A nanobody against a Bacillus tetratricopeptide repeat protein

Our starting design was a nanobody modelled against the helices of a tetratricopeptide repeat protein from Bacillus. Every structure and binding outcome here came from computation, with nothing measured.

The target: MKDEYMTPITYYIRAERQFPGISVSIEKAEFQFKMAEVYYHMKMTIVSMYFAERAYNIYKKYELYSVRLIQCHFVIAGNYDDLENHEKALPHLNQALRGA

The starting nanobody: EVQLQASGGGFVQPGGSLRLSCAASGAVSPESVMGWFRQAPGKEREFVSAIKTGGSVTHYYADSVKGRFTISRDNSKNTVYLQMNSLRAEDTATYYCAWLQSGEGFDLRRYWGQGTQVTVSS

Structure prediction before any mutation:
Amino acid sequence: MKDEYMTPITYYIRAERQFPGISVSIEKAEFQFKMAEVYYHMKMTIVSMYFAERAYNIYKKYELYSVRLIQCHFVIAGNYDDLENHEKALPHLNQALRGA
Amino acid sequence: EVQLQASGGGFVQPGGSLRLSCAASGAVSPESVMGWFRQAPGKEREFVSAIKTGGSVTHYYADSVKGRFTISRDNSKNTVYLQMNSLRAEDTATYYCAWLQSGEGFDLRRYWGQGTQVTVSS
């Protein structure tokens, strides 16, 4: 929630003109990322991963907030590790470490 | 902040062994991920190995190094080691360590160490 409102209102207005509907999509993605974080800490792994993947898809679609893409990778890797599926965690962990 | 010191590179013949170290100092979190990457001249940096700490310890390896390289940590020294056995010419590269730790709200902090050169040649 806090992160979705840190960008100046002027930035949102300009982004919405370039990509209609983007402000609503970003707000949804920020909410979904927050939910992924909350459920990750609650060890509700499946629910956390559901939200992380949905947030990731929105961020990737608009190619905005590269930091958020990295954070989504980190959360997804952590969820796979909690499921002891380290093989599926590795590609996401690699992306988080590389920053790409 | 975290400072990383990578060391242990050198010249070695094919089939030889080297042990790389990455020592972390400063505001180090006990929950962290440390990874080794390598870059040969004219090539992109590639993943080699990683170790995740803070709870159960998890080890990760690129397919090209599985069975030959072993990553480990010494918690008392905040140092991660990469034992490289059965070295081949294609392992020649500058090896970099990266340290990733998470703050509140997944505020990820990533740090890179200086490179250490590994050269495998007859």

I'll number each chain sequentially, without an antibody numbering scheme. The nanobody's CDR3 laid L100, S102, F106 and L108 around target F74. Its V33 in CDR1 and framework residues F37, F47 and Y60 covered the target's stretch from L90 to R98. From CDR2, K52 formed a salt bridge with target D81.

In the first round, T58->V/S102->V gave a better predicted binder and was kept. Binder position 58, in CDR2, still touched target H86, and position 102 still touched target F74. Trading hydroxyls for nonpolar groups may have suited these rings, though neither mutation was tested alone.

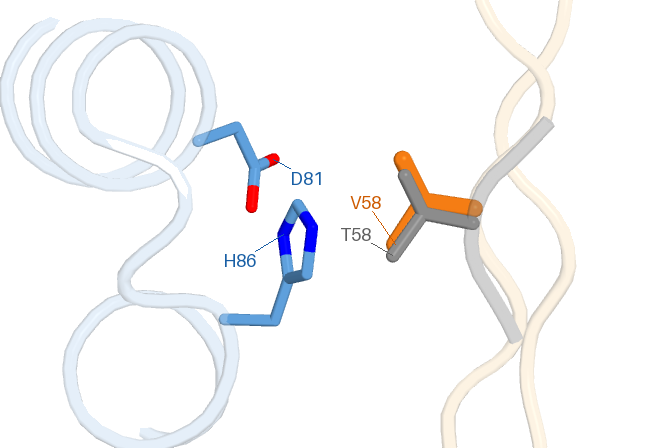
T58->V beside target D81 and H86, with the old side chain gray, the new one orange and target residues blue. Dashes in these pictures mark polar contacts in a single prediction; only those that persist from model to model count as bonds in the text.

Next came K52->R/R110->V, which was predicted to be harmful. The lysine had paired with target D81, and R110 in CDR3 had rested on target L97 and R98. No reliable pose emerged, so we couldn't tell whether the bulkier charge or the shortened side chain mattered more.

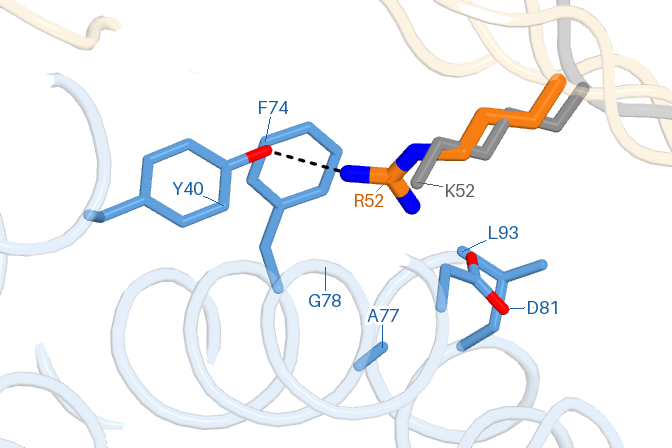
K52->R among target Y40, F74, D81 and L93.

L100->F made a much poorer predicted binder, without a dependable pose. The leucine had nestled against target F74, A96 and L97. Phenylalanine is also hydrophobic, so its larger, rigid shape was the likely problem.

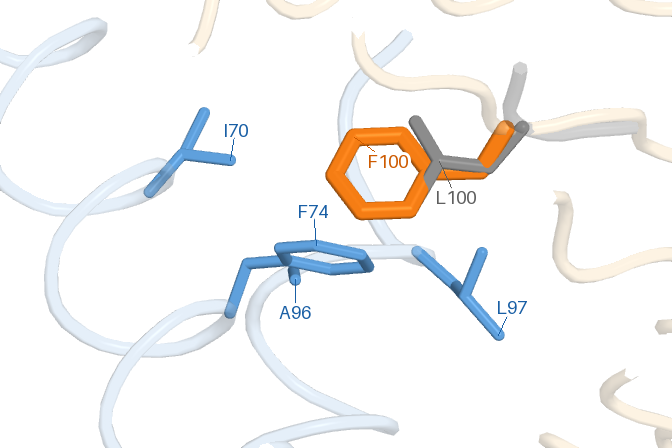
L100->F beside target I70, F74, A96 and L97.

A98->S/F106->P, both in CDR3, was computed to be strongly unfavorable and left the placement uncertain. Binder A98 had only grazed target L97. F106 had covered target F33, E37, Y40, H41 and V75, with a backbone hydrogen bond to Q71. Proline lacks a backbone NH and restricts the loop, which might explain the loss, although the serine could have contributed.

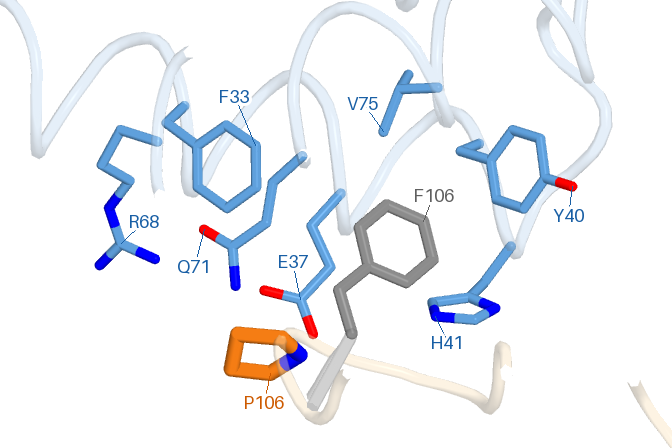
F106->P laid onto the earlier pose, near target F33, E37, Y40 and Q71.

Round five, V33->A/K52->L, was predicted to be highly deleterious, and no convincing complex formed. Alanine offered less surface to target L93 and L97 than valine had, while leucine could not supply the salt bridge to target D81. Either loss could have mattered.

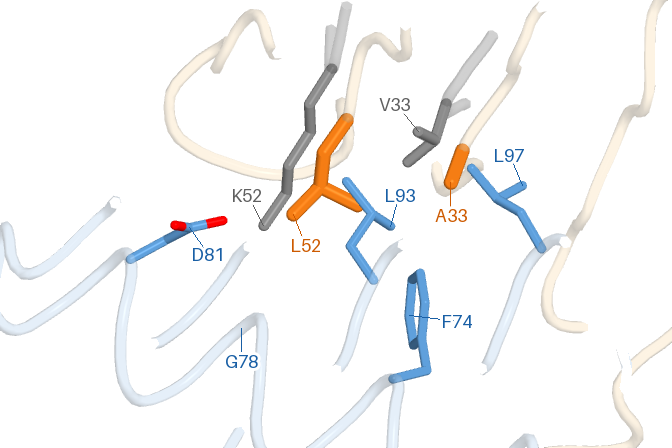
V33->A/K52->L near target D81, L93 and L97.

With K52->E/R110->Y we got a far poorer predicted binder and no trustworthy pose. Glutamate would put a negative charge where lysine had paired with target D81, plausibly repelling it. The effect of a ring replacing the arginine beside target L97 and R98 could not be separated out.

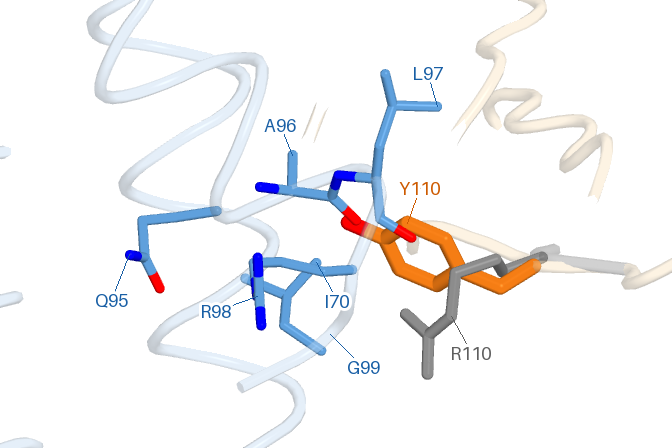
R110->Y laid onto the earlier pose, near target A96, L97 and R98.

F106->L was predicted to be beneficial and joined the best design so far. Leucine kept the contacts with target F33 and E37 and the backbone hydrogen bond to Q71. It gave up target Y40, H41 and V75 and touched F74. Apparently a smaller hydrophobic side chain fitted well here, and the ring was dispensable.

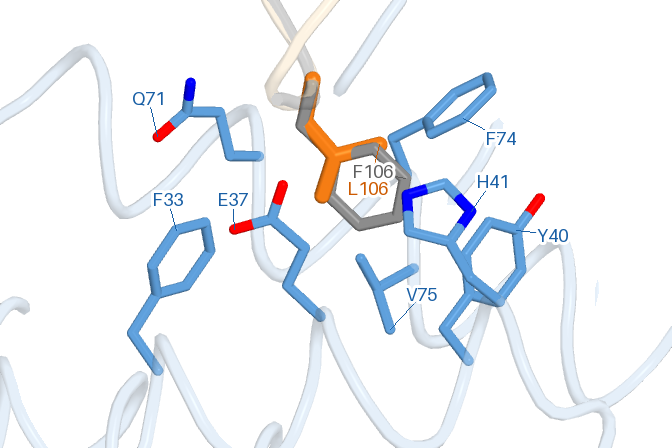
F106->L among target F33, E37, Q71 and F74.

For L100->T, the computed effect was very unfavorable, with no secure pose. Leucine had been lying against target F74 and A96. Threonine is shorter and polar, and probably left that nonpolar patch poorly covered. Since phenylalanine had also fared badly, the site seemed to need a particular shape.

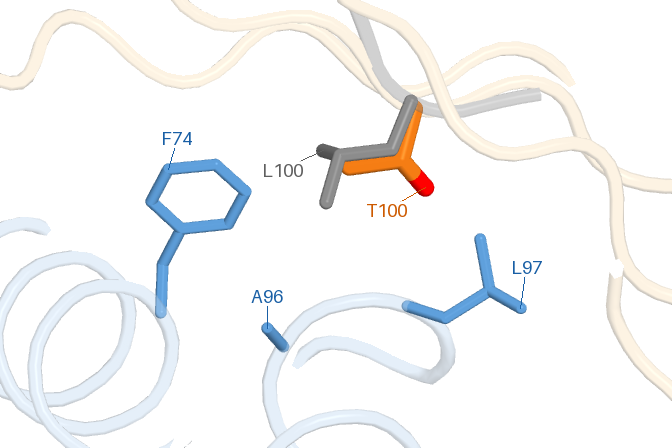
L100->T laid onto the earlier pose, beside target F74, A96 and L97.

Round nine brought G55->R/R110->N, a better predicted binder that we carried forward. In CDR2, G55 had made no consistent contact. The arginine reached target Y40 and K43, hydrogen bonded to the Y40 backbone and formed a salt bridge with D82. At binder position 110, asparagine replaced packing against target L97 and R98 with hydrogen bonds to the backbone of A96 and L97. Binder Y60 also gained packing against target D81, and binder W112 against target R98. Both new side chains found polar partners, so either or both could have helped.

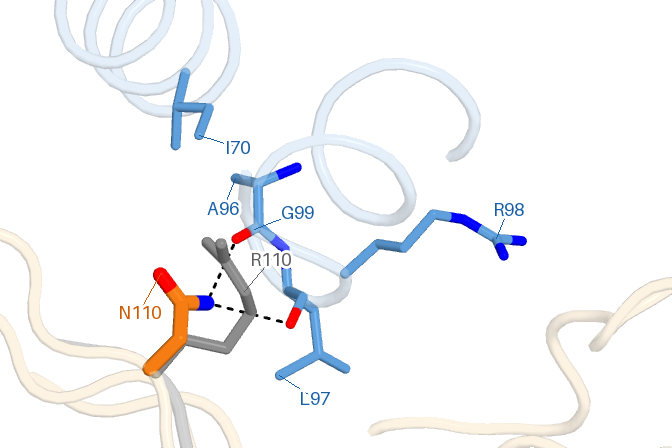
R110->N beside target A96, L97 and R98.

K52->I/L100->Y was predicted to be very harmful, and the nanobody had no clear placement. Isoleucine removed the charge facing target D81, while tyrosine brought a large ring to leucine's spot against target F74, A96 and L97. Both resembled earlier unfavorable changes.

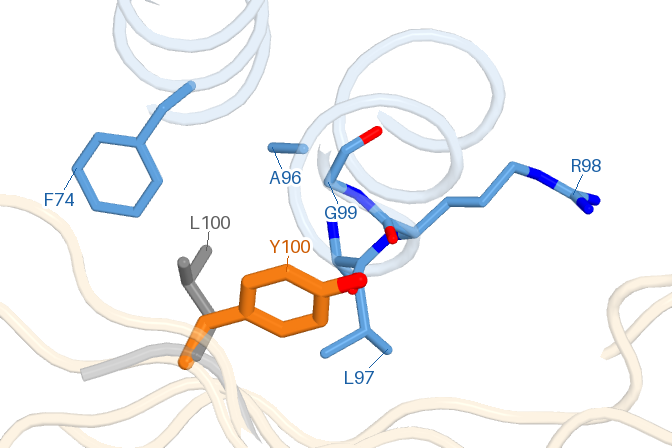
L100->Y laid onto the earlier pose, near target F74, A96 and L97.

Then G105->V/L106->P, in CDR3, produced a much poorer predicted binder. G105 had just brushed target E37 and Q71, and L106 had held target F33, E37, F74 and Q71. Both replacements instead touched target V67, and the backbone hydrogen bond disappeared. Elsewhere, binder V33 gained target F74 and binder L100 gained I70, while binder Y60, A98 and L108 lost packing against target D81, L97 and Q71, respectively. A stiffer loop may have shifted the whole fit.

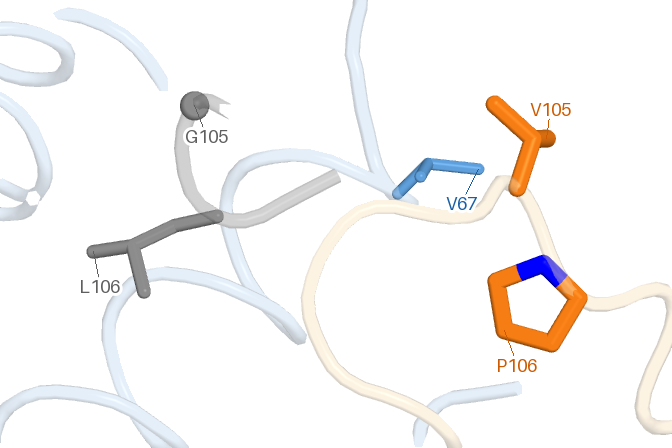
G105->V/L106->P near target V67, with the old binder laid onto the new pose.

G105->Q was predicted to be neutral and was not kept. Like glycine, glutamine scarcely met target E37 and Q71. The position evidently had room for a side chain, but this one added little.

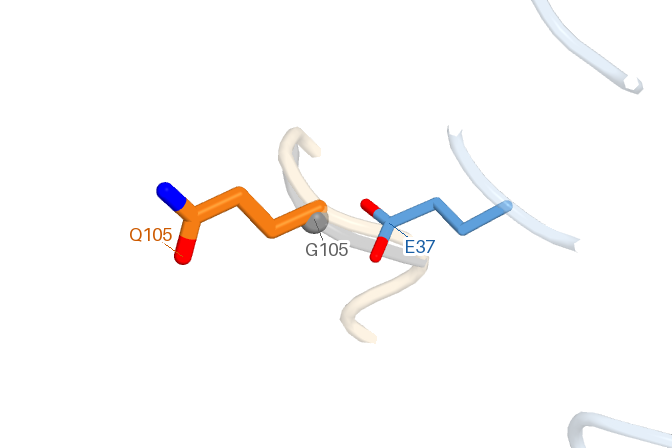
G105->Q near target E37.

In round thirteen, K52->N/R55->Y was computed to be strongly unfavorable, with no credible pose. Both CDR2 residues lost their positive charge, so neither could keep its salt bridge, to target D81 and D82 respectively. That probably left this acidic patch poorly matched.

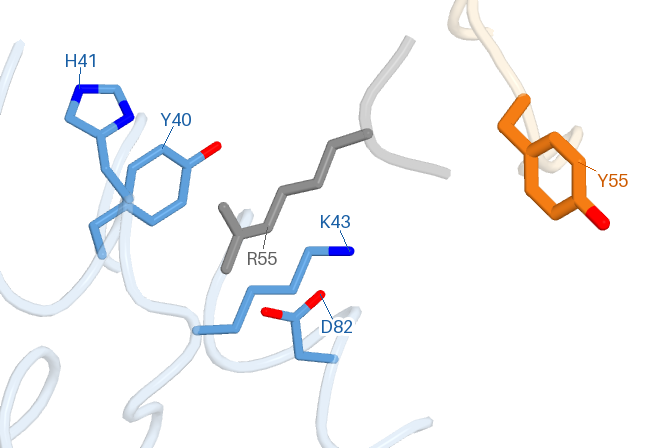
R55->Y laid onto the earlier pose, near target Y40, K43 and D82.

L100->D/L108->F was a far poorer predicted binder, also without a reliable pose. Aspartate would bring a charge against target F74, A96 and L97, where burying it should be costly. Binder L108 had lain against target I70, Q71 and F74, and enlarging it may have added to the trouble.

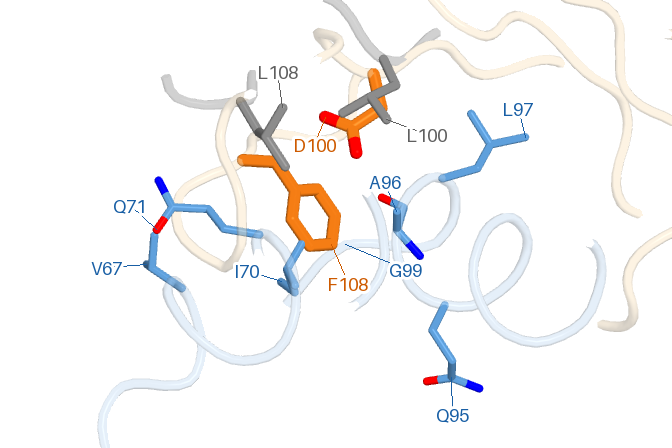
L100->D/L108->F laid onto the earlier pose, near target I70, Q71, A96 and L97.

The pair K52->R/V102->Y was predicted to be deleterious. Arginine kept the salt bridge to target D81, added a hydrogen bond to Y40 and touched F74. Tyrosine kept valine's contact with target F74 and hydrogen bonded to E37. Binder V33 also reached target F74. However, binder L106 lost target F33 and E37, binder A98 lost target L97, and binder R55 came close to the like charge of target K43. The larger residues may have gained contacts at their neighbors' expense.

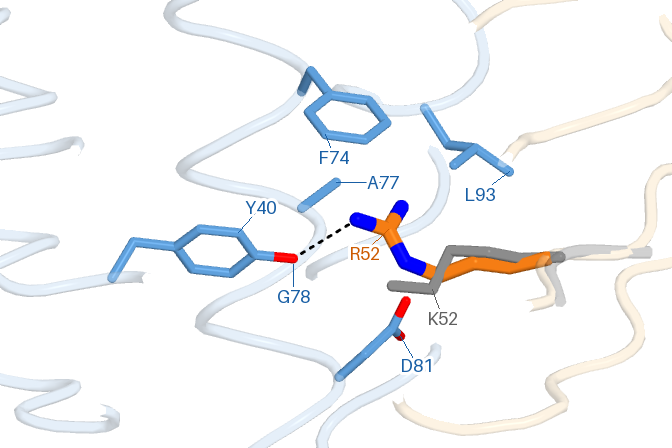
K52->R among target Y40, F74 and D81.

On its own, L108->F gave a poorer predicted binder. Phenylalanine touched target I70, Q71 and F74 just as leucine had, so the contacts did not explain the difference.

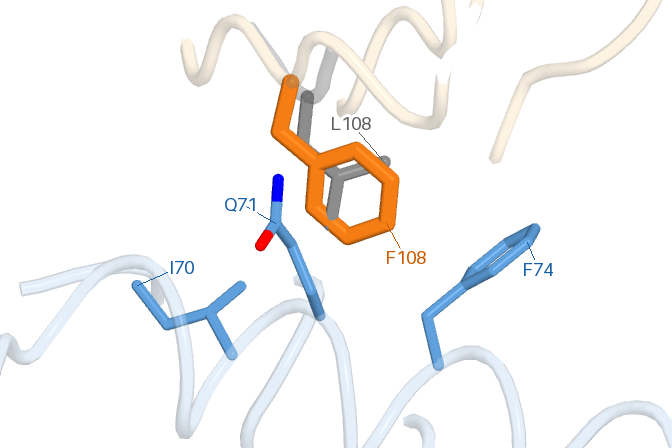
L108->F beside target I70, Q71 and F74.

The best design overall was therefore the one from round nine, carrying G55->R/T58->V/S102->V/F106->L/R110->N. It was a far better predicted binder than the start, although confidence in its modelled interface was only moderate.

Its sequence: EVQLQASGGGFVQPGGSLRLSCAASGAVSPESVMGWFRQAPGKEREFVSAIKTGRSVVHYYADSVKGRFTISRDNSKNTVYLQMNSLRAEDTATYYCAWLQVGEGLDLRNYWGQGTQVTVSS

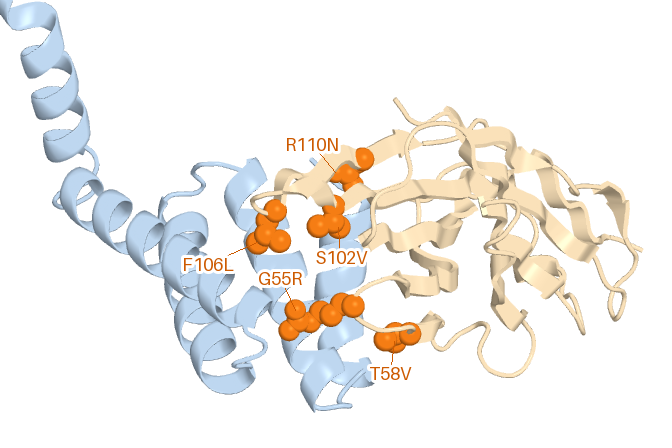
The whole final complex, with the target pale blue, the binder pale orange and side chains that differ from the start as orange spheres.

So what did this target want? The predictions favored aliphatic side chains around target F74: leucine at binder positions 100, 106 and 108, each preferred to phenylalanine in a single mutation, with valine at 102. Binder V33, F37, F47 and Y60 covered the target's L90 to R98 stretch, and V58 met target D81 and H86, though none was tested alone.

The predictions also favored positive charge facing target D81 and D82, from binder K52 and R55, and asparagine at 110 to bond with the target's backbone, with the caveat that these positions only changed in paired mutations. They argued against any tested replacement of K52, even arginine, against aromatic, polar or charged residues at 100, and against the variants with proline at 106.